# Substitutions in a nanobody against LEC2

The target was LEC2, a B3 domain-containing transcription factor from rosid plants.

Target sequence: MSTFDNKKLRVLCEKELKNSDVGSLGRIVLPKRDAEANLPKLSDKEGIVVQMRDVFSMQSWSFKYKFWSNNKSRMYVLENTGEFVKQNGAEIGDFLTIYEDESKNLYFAMNGNSGLEHHHHHH

Starting nanobody: QVQLQESGGGLVQAGGSLRLSCKASGIIFSLTTMTWYRQAPGKERELVALISSDGYILTVDSVKGRFTISRDNVQNTVYLEMNNLKPEDTAVYYCNAYDQLTGRQYWGQGTQVTVSS

Backbone model:
């Protein structure tokens, strides 16, 4: 039996990707409830750089985590996501899940809905 | 044509054990990251455990210490040993293969696990 240190993962955020998340804007909008409950607190609009490791490939990615505000609300986003969306072939309806381990390292999983999306259609 | 076939599910009493298997074909198994997911009725599919091609393992908090993932690259099979089962472990368990050569993911049809109190 092959074993390494098992890392204990807690779900921080789950997002079904929308059209704007996979377009040319280079950012993914995160659910406000998840961000305020589980992600680092943001004290200013500059945000912070977060590093996250892809649980499947173990490739590490850096994103800018920040918020946009108006009078009544904050919208939390990951920026610098263009290469990430392109490399993962991210599409509308895919799920992004963000995790942390016991040491506060961040991970993500991007799962396609290929069983529900019939992109395997051919011409 | 990549195929993943889960087996080993069933009905078991709380405190019991099951061993799930997922046999892969049509893929270079030694170059995959294999993952078990589960989905309970009315809930979203959640990651349970994964094992990379080089044996790196991640396990979610809710099952750590009770569930063990392993792989056999000769039999092209990933396993989930589930011990001290609880009613909240009741779900359909799905096998996922991530192909490190192509970046593609594949899903099995799932196997039902039912834990009675």
């Amino acid at each position: 039996m092959s074993t390494f240190d098992n890392k204990k993962l807690r779900v921080l955020c789950e997002k079904e990707l929308k059209n704007s998340d996979v377009g040319s804007l280079g950012r993914i909008v995160l659910p406000k409830r998840d961000a305020e409950a589980n992600l680092p607190k943001l004290s200013d609009k500059e945000g912070i750089v977060v590093q996250m490791r892809d649980v499947f490939s173990m490739q590490s990615w850096s994103f800018k985590y920040k918020f946009w505000s108006n009078n009544k609300s904050r919208m939390y986003v990951l920026e610098n996501t263009g290469e990430f969306v392109k490399q993962n072939g991210a599409e509308i309806g895919d799920f992004l899940t963000i995790y942390e381990d016991e040491s506060k390292n961040l991970y993500f999983a991007m799962n396609g809905n290929s069983g529900l999306e019939h992109h395997h259609h051919h011409h | 044509q990549v195929q993943l076939q889960e087996s080993g599910g069933g009905l078991v009493q709380a405190g019991g054990s099951l061993r799930l298997s997922c046999k892969a074909s049509g893929i270079i198994f030694s170059l995959t990251t294999m993952t078990w997911y589960r989905q309970a009725p009315g809930k979203e599919r959640e990651l349970v455990a994964l094992i990379s091609s080089d044996g790196y393992i991640l396990t979610v908090d809710s099952v750590k210490g009770r569930f063990t993932i392993s792989r056999d690259n000769v039999q092209n099979t990933v396993y989930l040993e589930m011990n001290n089962l609880k009613p909240e472990d009741t779900a359909v368990y799905y096998c996922n293969a991530y192909d490190q050569l192509t970046g593609r993911q594949y899903w099995g049809q799932g196997t039902q696990v039912t834990v009675s109190s």

The site combined a target strand, D5 to L9, with a loop containing V55, F56 and S57, and neighbouring strand residues such as M58 and N111. The nanobody's CDR2 paired with the strand through backbone hydrogen bonds, while side chains from all three CDRs gathered around target F56. Numbering is sequential along each chain and follows no antibody scheme.

All structures and changes in binding were computed, and none was confirmed by measurement. Each variant was compared with its parent, the best design up to that point.

1. L58->Y changed a CDR2 leucine that rested against target K7, L9 and V55. The model suggested that the substitution hindered recognition, and it was dropped. The variant could not be placed reliably on the target. Tyrosine's polar hydroxyl may have been a poor match for this largely nonpolar patch.

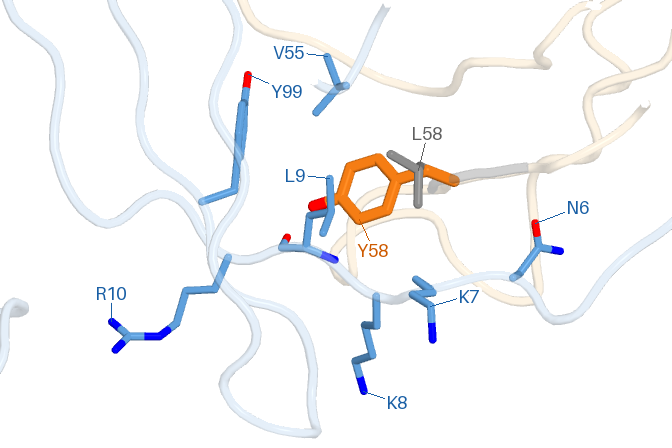
L58->Y is laid onto the parent's pose near target K7, L9 and V55, with the old side chain gray, the new one orange and target residues blue. Each close-up shows one of several predicted models, with close polar atoms joined by dashes; some don't hold up in repeat predictions, and the text doesn't count them.

2. T59->Q replaced a CDR2 threonine whose backbone hydrogen-bonded to the backbone of target K7 and L9. The variant showed improved predicted binding and became the parent. Glutamine made the same bonds, so the contacts did not explain the gain.

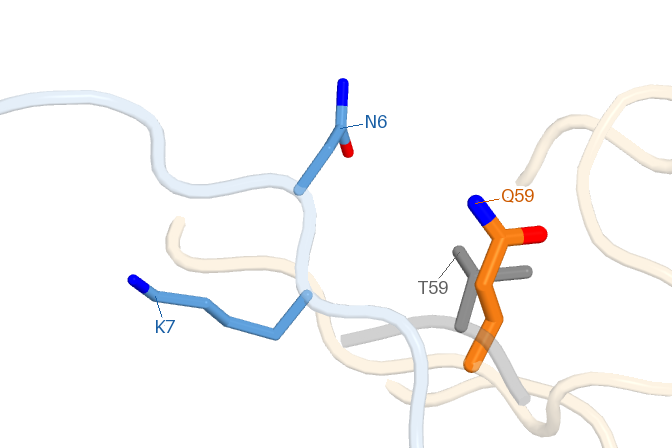
T59->Q is shown beside target N6 and K7.

3. I57->W altered a CDR2 isoleucine that touched target N6 and shared a backbone hydrogen bond with target K7. Once it was introduced, the modelled interaction weakened, and the parent was kept. No dependable pose emerged, perhaps because the bulky indole disturbed the pairing of the strands.

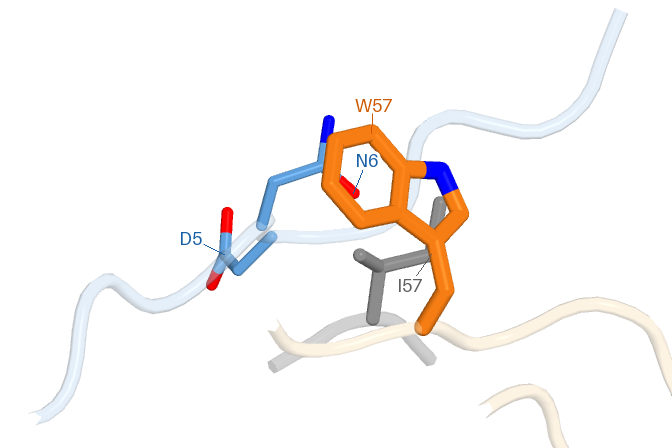
I57->W is shown beside target D5 and N6.

4. I57->F put a smaller aromatic ring in place of the same isoleucine, beside target N6 and K7. The prediction put this variant behind the parent, so isoleucine stayed. The pose was again uncertain. Together, the two results suggested that a compact, beta-branched side chain, which favors strand geometry, suited this position better than a ring.

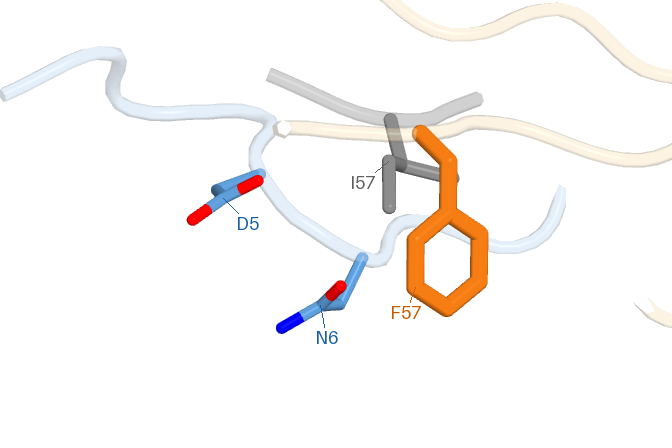
I57->F is shown beside target D5 and N6.

5. L58->F and Q100->L were made together. Binder L58 had contacted target K7, L9, V55 and Y107, while Q100 in CDR3 only grazed target F56. The variant was expected to grip more tightly and became the parent. Binder F58 kept the leucine's contacts and added target M58, and binder L100 settled against target S57. Fuller packing at either position could have helped, but neither substitution was tested alone.

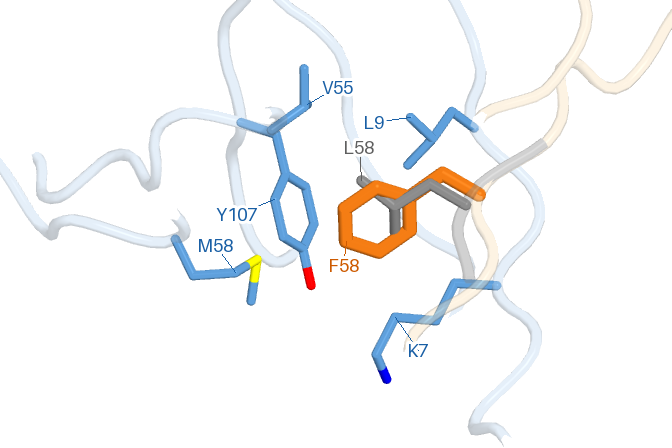
L58->F is shown among target K7, L9, V55, M58 and Y107.

6. G55->Y added a side chain where a CDR2 glycine had only brushed target F4 and D5. The model suggested essentially no effect on recognition, and the parent was retained. Tyrosine lay against target F4, but that contact may only have offset the loss of glycine's backbone freedom.

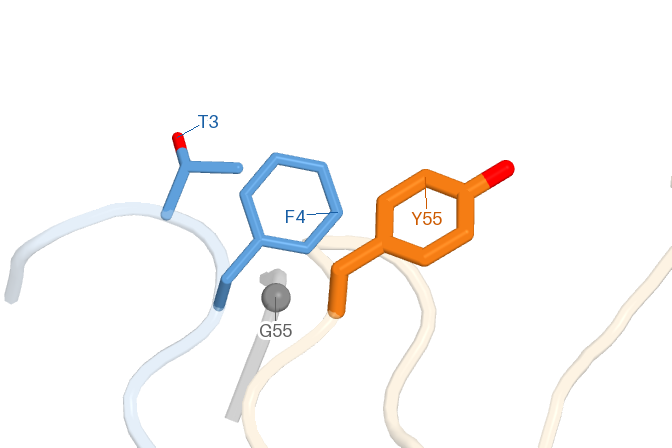
G55->Y is shown beside target T3 and F4.

7. F58->W enlarged the binder ring that sat among target K7, L9, V55, M58 and Y107. The variant showed greatly reduced predicted binding and was discarded. Its position on the target was unresolved. A space that accommodated phenylalanine was probably too small for tryptophan's fused rings.

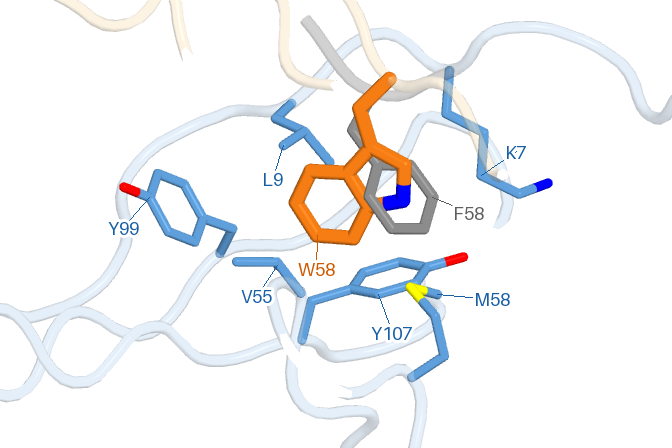
F58->W is shown among target K7, L9, V55, M58, Y99 and Y107.

8. L50->I exchanged a CDR2 leucine, in contact with target V55 and F56, for its isomer. Once it was introduced, the computed interaction weakened sharply, so leucine stayed. Isoleucine reached target V55 but no longer F56. Binder T35 picked up contact with target F56, while binder L100 lost target S57. Moving the branch point nearer the backbone apparently spoiled the fit against the loop.

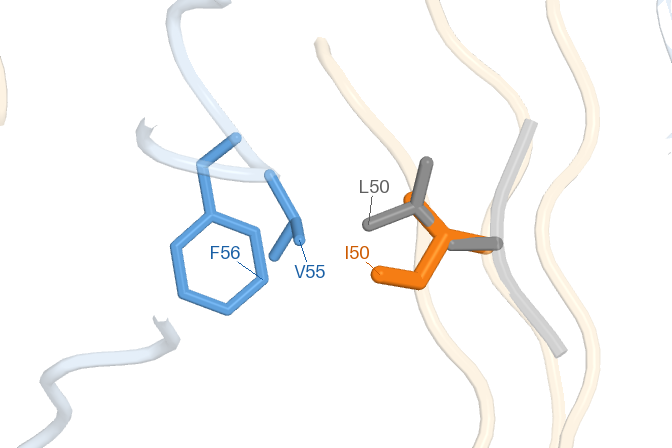
L50->I is shown beside target V55 and F56.

9. T35->S removed a methyl group from a CDR1 residue that scarcely reached target F56. The prediction put the variant ahead, and it became the parent. Serine's contact was just as marginal, and binder Y98 lost its contact with target S57, so the interface offered no clear reason for the improvement.

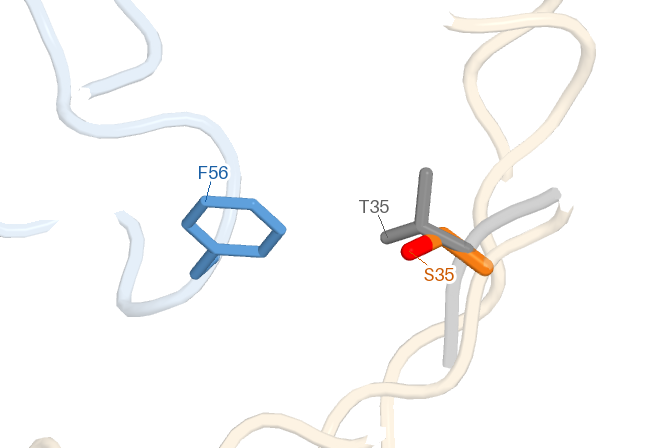
T35->S is shown beside target F56.

10. G55->M returned to the binder glycine at the fringe of target F4 and D5. The variant was expected to hold the target more tightly and was carried forward. Its methionine formed a backbone-to-backbone hydrogen bond with target D5, and binder I51 came against target F4. The likely benefit was a longer stretch of strand pairing, which tyrosine here had not produced.

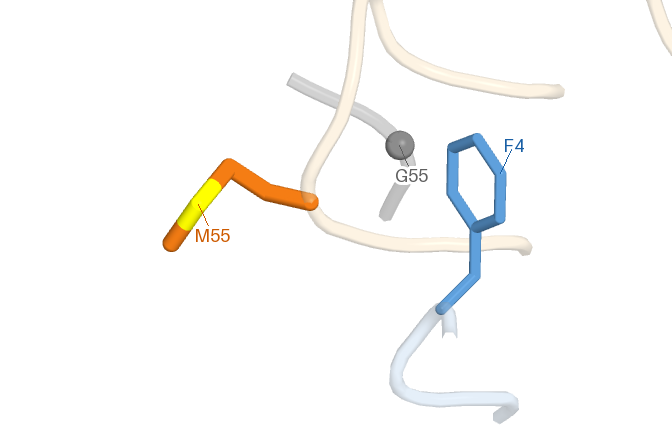
G55->M is shown beside target F4.

11. L50->I was combined with Y98->D. Binder L50 had touched target V55 and F56, and Y98 in CDR3 lay against target F56 and, once more, S57. The model suggested that the pair severely hindered recognition, and neither was kept. No reliable pose was found. Aspartate put a charge beside a hydrophobic ring, but L50->I had been very costly alone, so the aspartate's share was unknown.

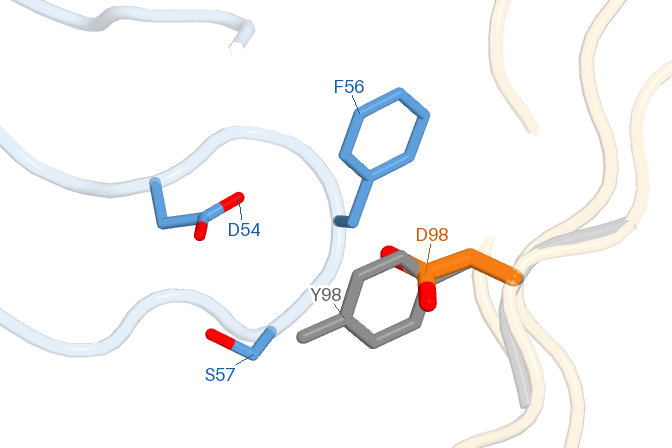
Y98->D is laid onto the parent's pose near target D54, F56 and S57.

12. I57->S shortened the binder isoleucine, which by now touched target F4 and N6 and paired with the backbone of target D5 and K7. The variant showed reduced predicted binding and was set aside. Serine kept both backbone bonds and added a hydrogen bond to target N6, but lost the packing. The new bond apparently could not replace isoleucine's close fit and preference for strands.

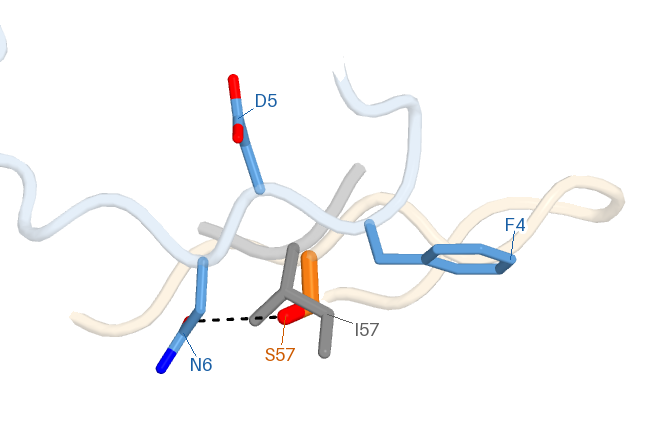
I57->S is shown beside target F4, D5 and N6.

13. F58->Y added a hydroxyl to the binder ring surrounded by target K7, L9, V55, M58 and Y107. With it, the modelled interaction weakened greatly, and phenylalanine stayed. The ring kept its neighbours, and binder W107 gained contact with target L116. However, binder I51 left target F4, and hydrogen bonds were lost from binder M55 to target D5 and from binder Y56 to target V55. Accommodating the hydroxyl may have displaced CDR2, consistent with the earlier tyrosine result.

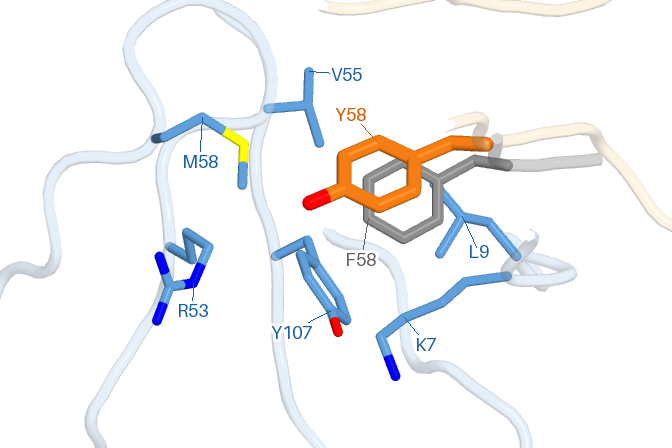
F58->Y is shown among target K7, L9, R53, V55, M58 and Y107.

14. Y56->V and Q105->H changed CDR2 and CDR3 together. Binder Y56 had touched target D5, V55 and M58 and hydrogen-bonded to the backbone of target V55 and F56. Binder Q105 had touched target F56 and hydrogen-bonded to target N111 and the M110 backbone. The variant was expected to grip far more loosely and was dropped. Valine retained only target D5, and histidine only target F56. Binder Y37 gained contact with target F56, but binder L47, I51 and M55 lost their links to target Y99, F4 and D5, respectively. The missing hydrogen bonds probably mattered, though the cost could not be assigned to either substitution.

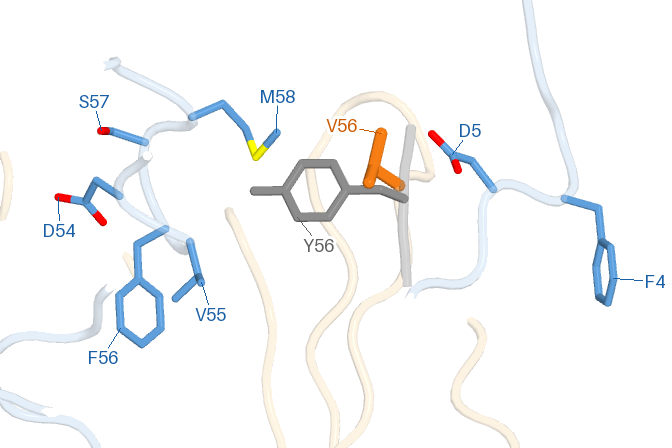
Y56->V is shown near target D5, V55, F56 and M58.

15. L50->D placed a carboxylate where the binder's leucine met target V55 and F56. The prediction put the variant far behind the parent, which was kept. No trustworthy arrangement of the complex emerged. Aspartate probably gave up hydrophobic packing while bringing a charge that was costly to remove from water.

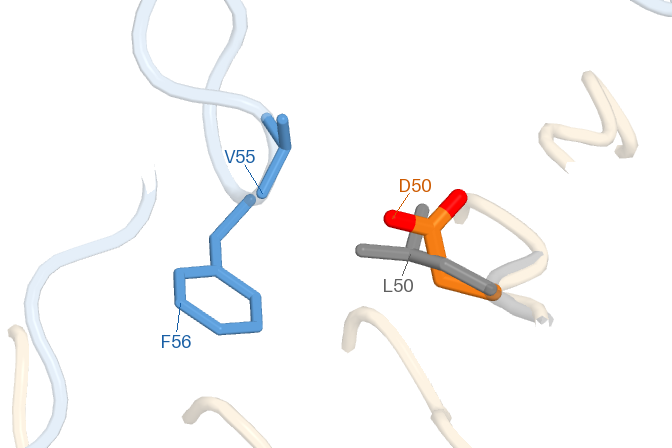
L50->D is laid onto the parent's pose near target V55 and F56.

16. I51->W enlarged a CDR2 residue that leaned on target F4. The model suggested that this strongly hindered recognition, so isoleucine stayed. Tryptophan still touched target F4, but binder Y56 traded its packing against target V55 for K7 and lost both hydrogen bonds to the target loop. The extra bulk seemed to act indirectly, by dislodging another part of CDR2.

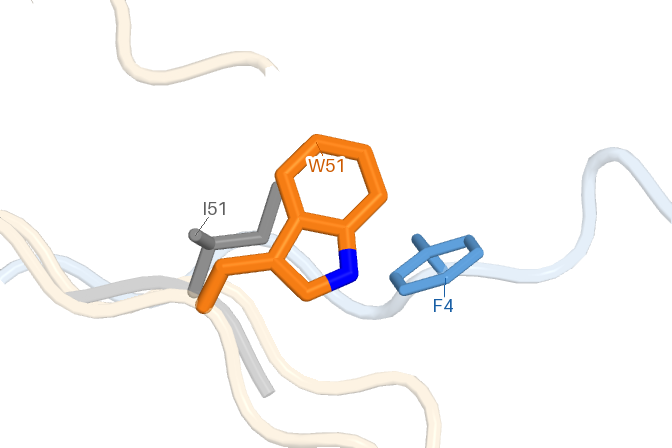
I51->W is shown beside target F4.

17. Y98->L replaced the CDR3 ring that lay against target F56 and S57. The variant showed much poorer predicted binding and was not kept. It could not be positioned with confidence. Hydrophobicity alone seemed insufficient here, and tyrosine's flat ring or longer reach probably mattered.

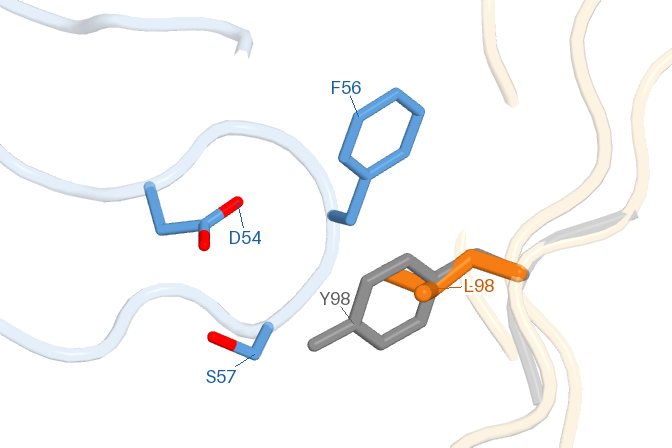
Y98->L is laid onto the parent's pose near target D54, F56 and S57.

The best design overall was variant 10, carrying T35->S, G55->M, L58->F, T59->Q and Q100->L. It was predicted to bind far better than the starting nanobody, and its interface was modelled with confidence.

Final sequence: QVQLQESGGGLVQAGGSLRLSCKASGIIFSLTTMSWYRQAPGKERELVALISSDMYIFQVDSVKGRFTISRDNVQNTVYLEMNNLKPEDTAVYYCNAYDLLTGRQYWGQGTQVTVSS

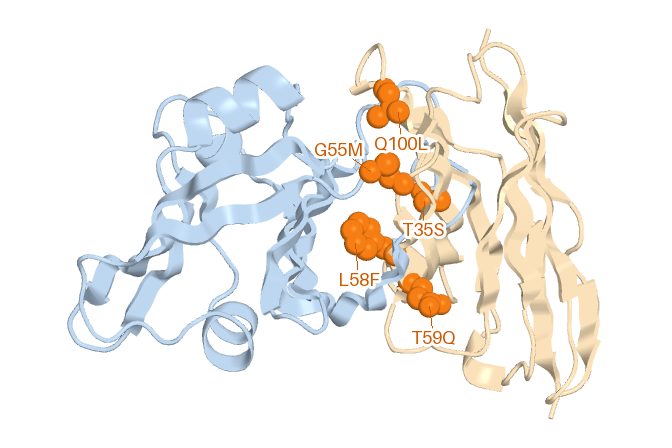
The final complex is shown with the target pale blue, the binder pale orange and side chains that differ from the start as orange spheres.

The predictions favored a binder whose CDR2 backbone, at positions 55, 57 and 59, paired with the target strand from D5 to L9. Framework D61 continued that pairing and formed a salt bridge with target K8. Along this stretch of the binder, the preferred side chains were methionine at 55, beta-branched isoleucine at 57 and glutamine at 59, with nonpolar phenylalanine at 58 reaching both the target strand and the loop.

Around target V55 to S57, the predictions favored closely fitted packing from leucine at binder position 50 and tyrosine at 98, with a small serine at 35. The best design also kept the hydrogen-bonding Y56 and Q105 and carried L100, although these positions were changed only in pairs. The binder substitutions to avoid, by prediction, were isoleucine or aspartate at 50, tryptophan at 51, aromatic rings or serine at 57, tyrosine or tryptophan at 58, and loss of the ring at 98.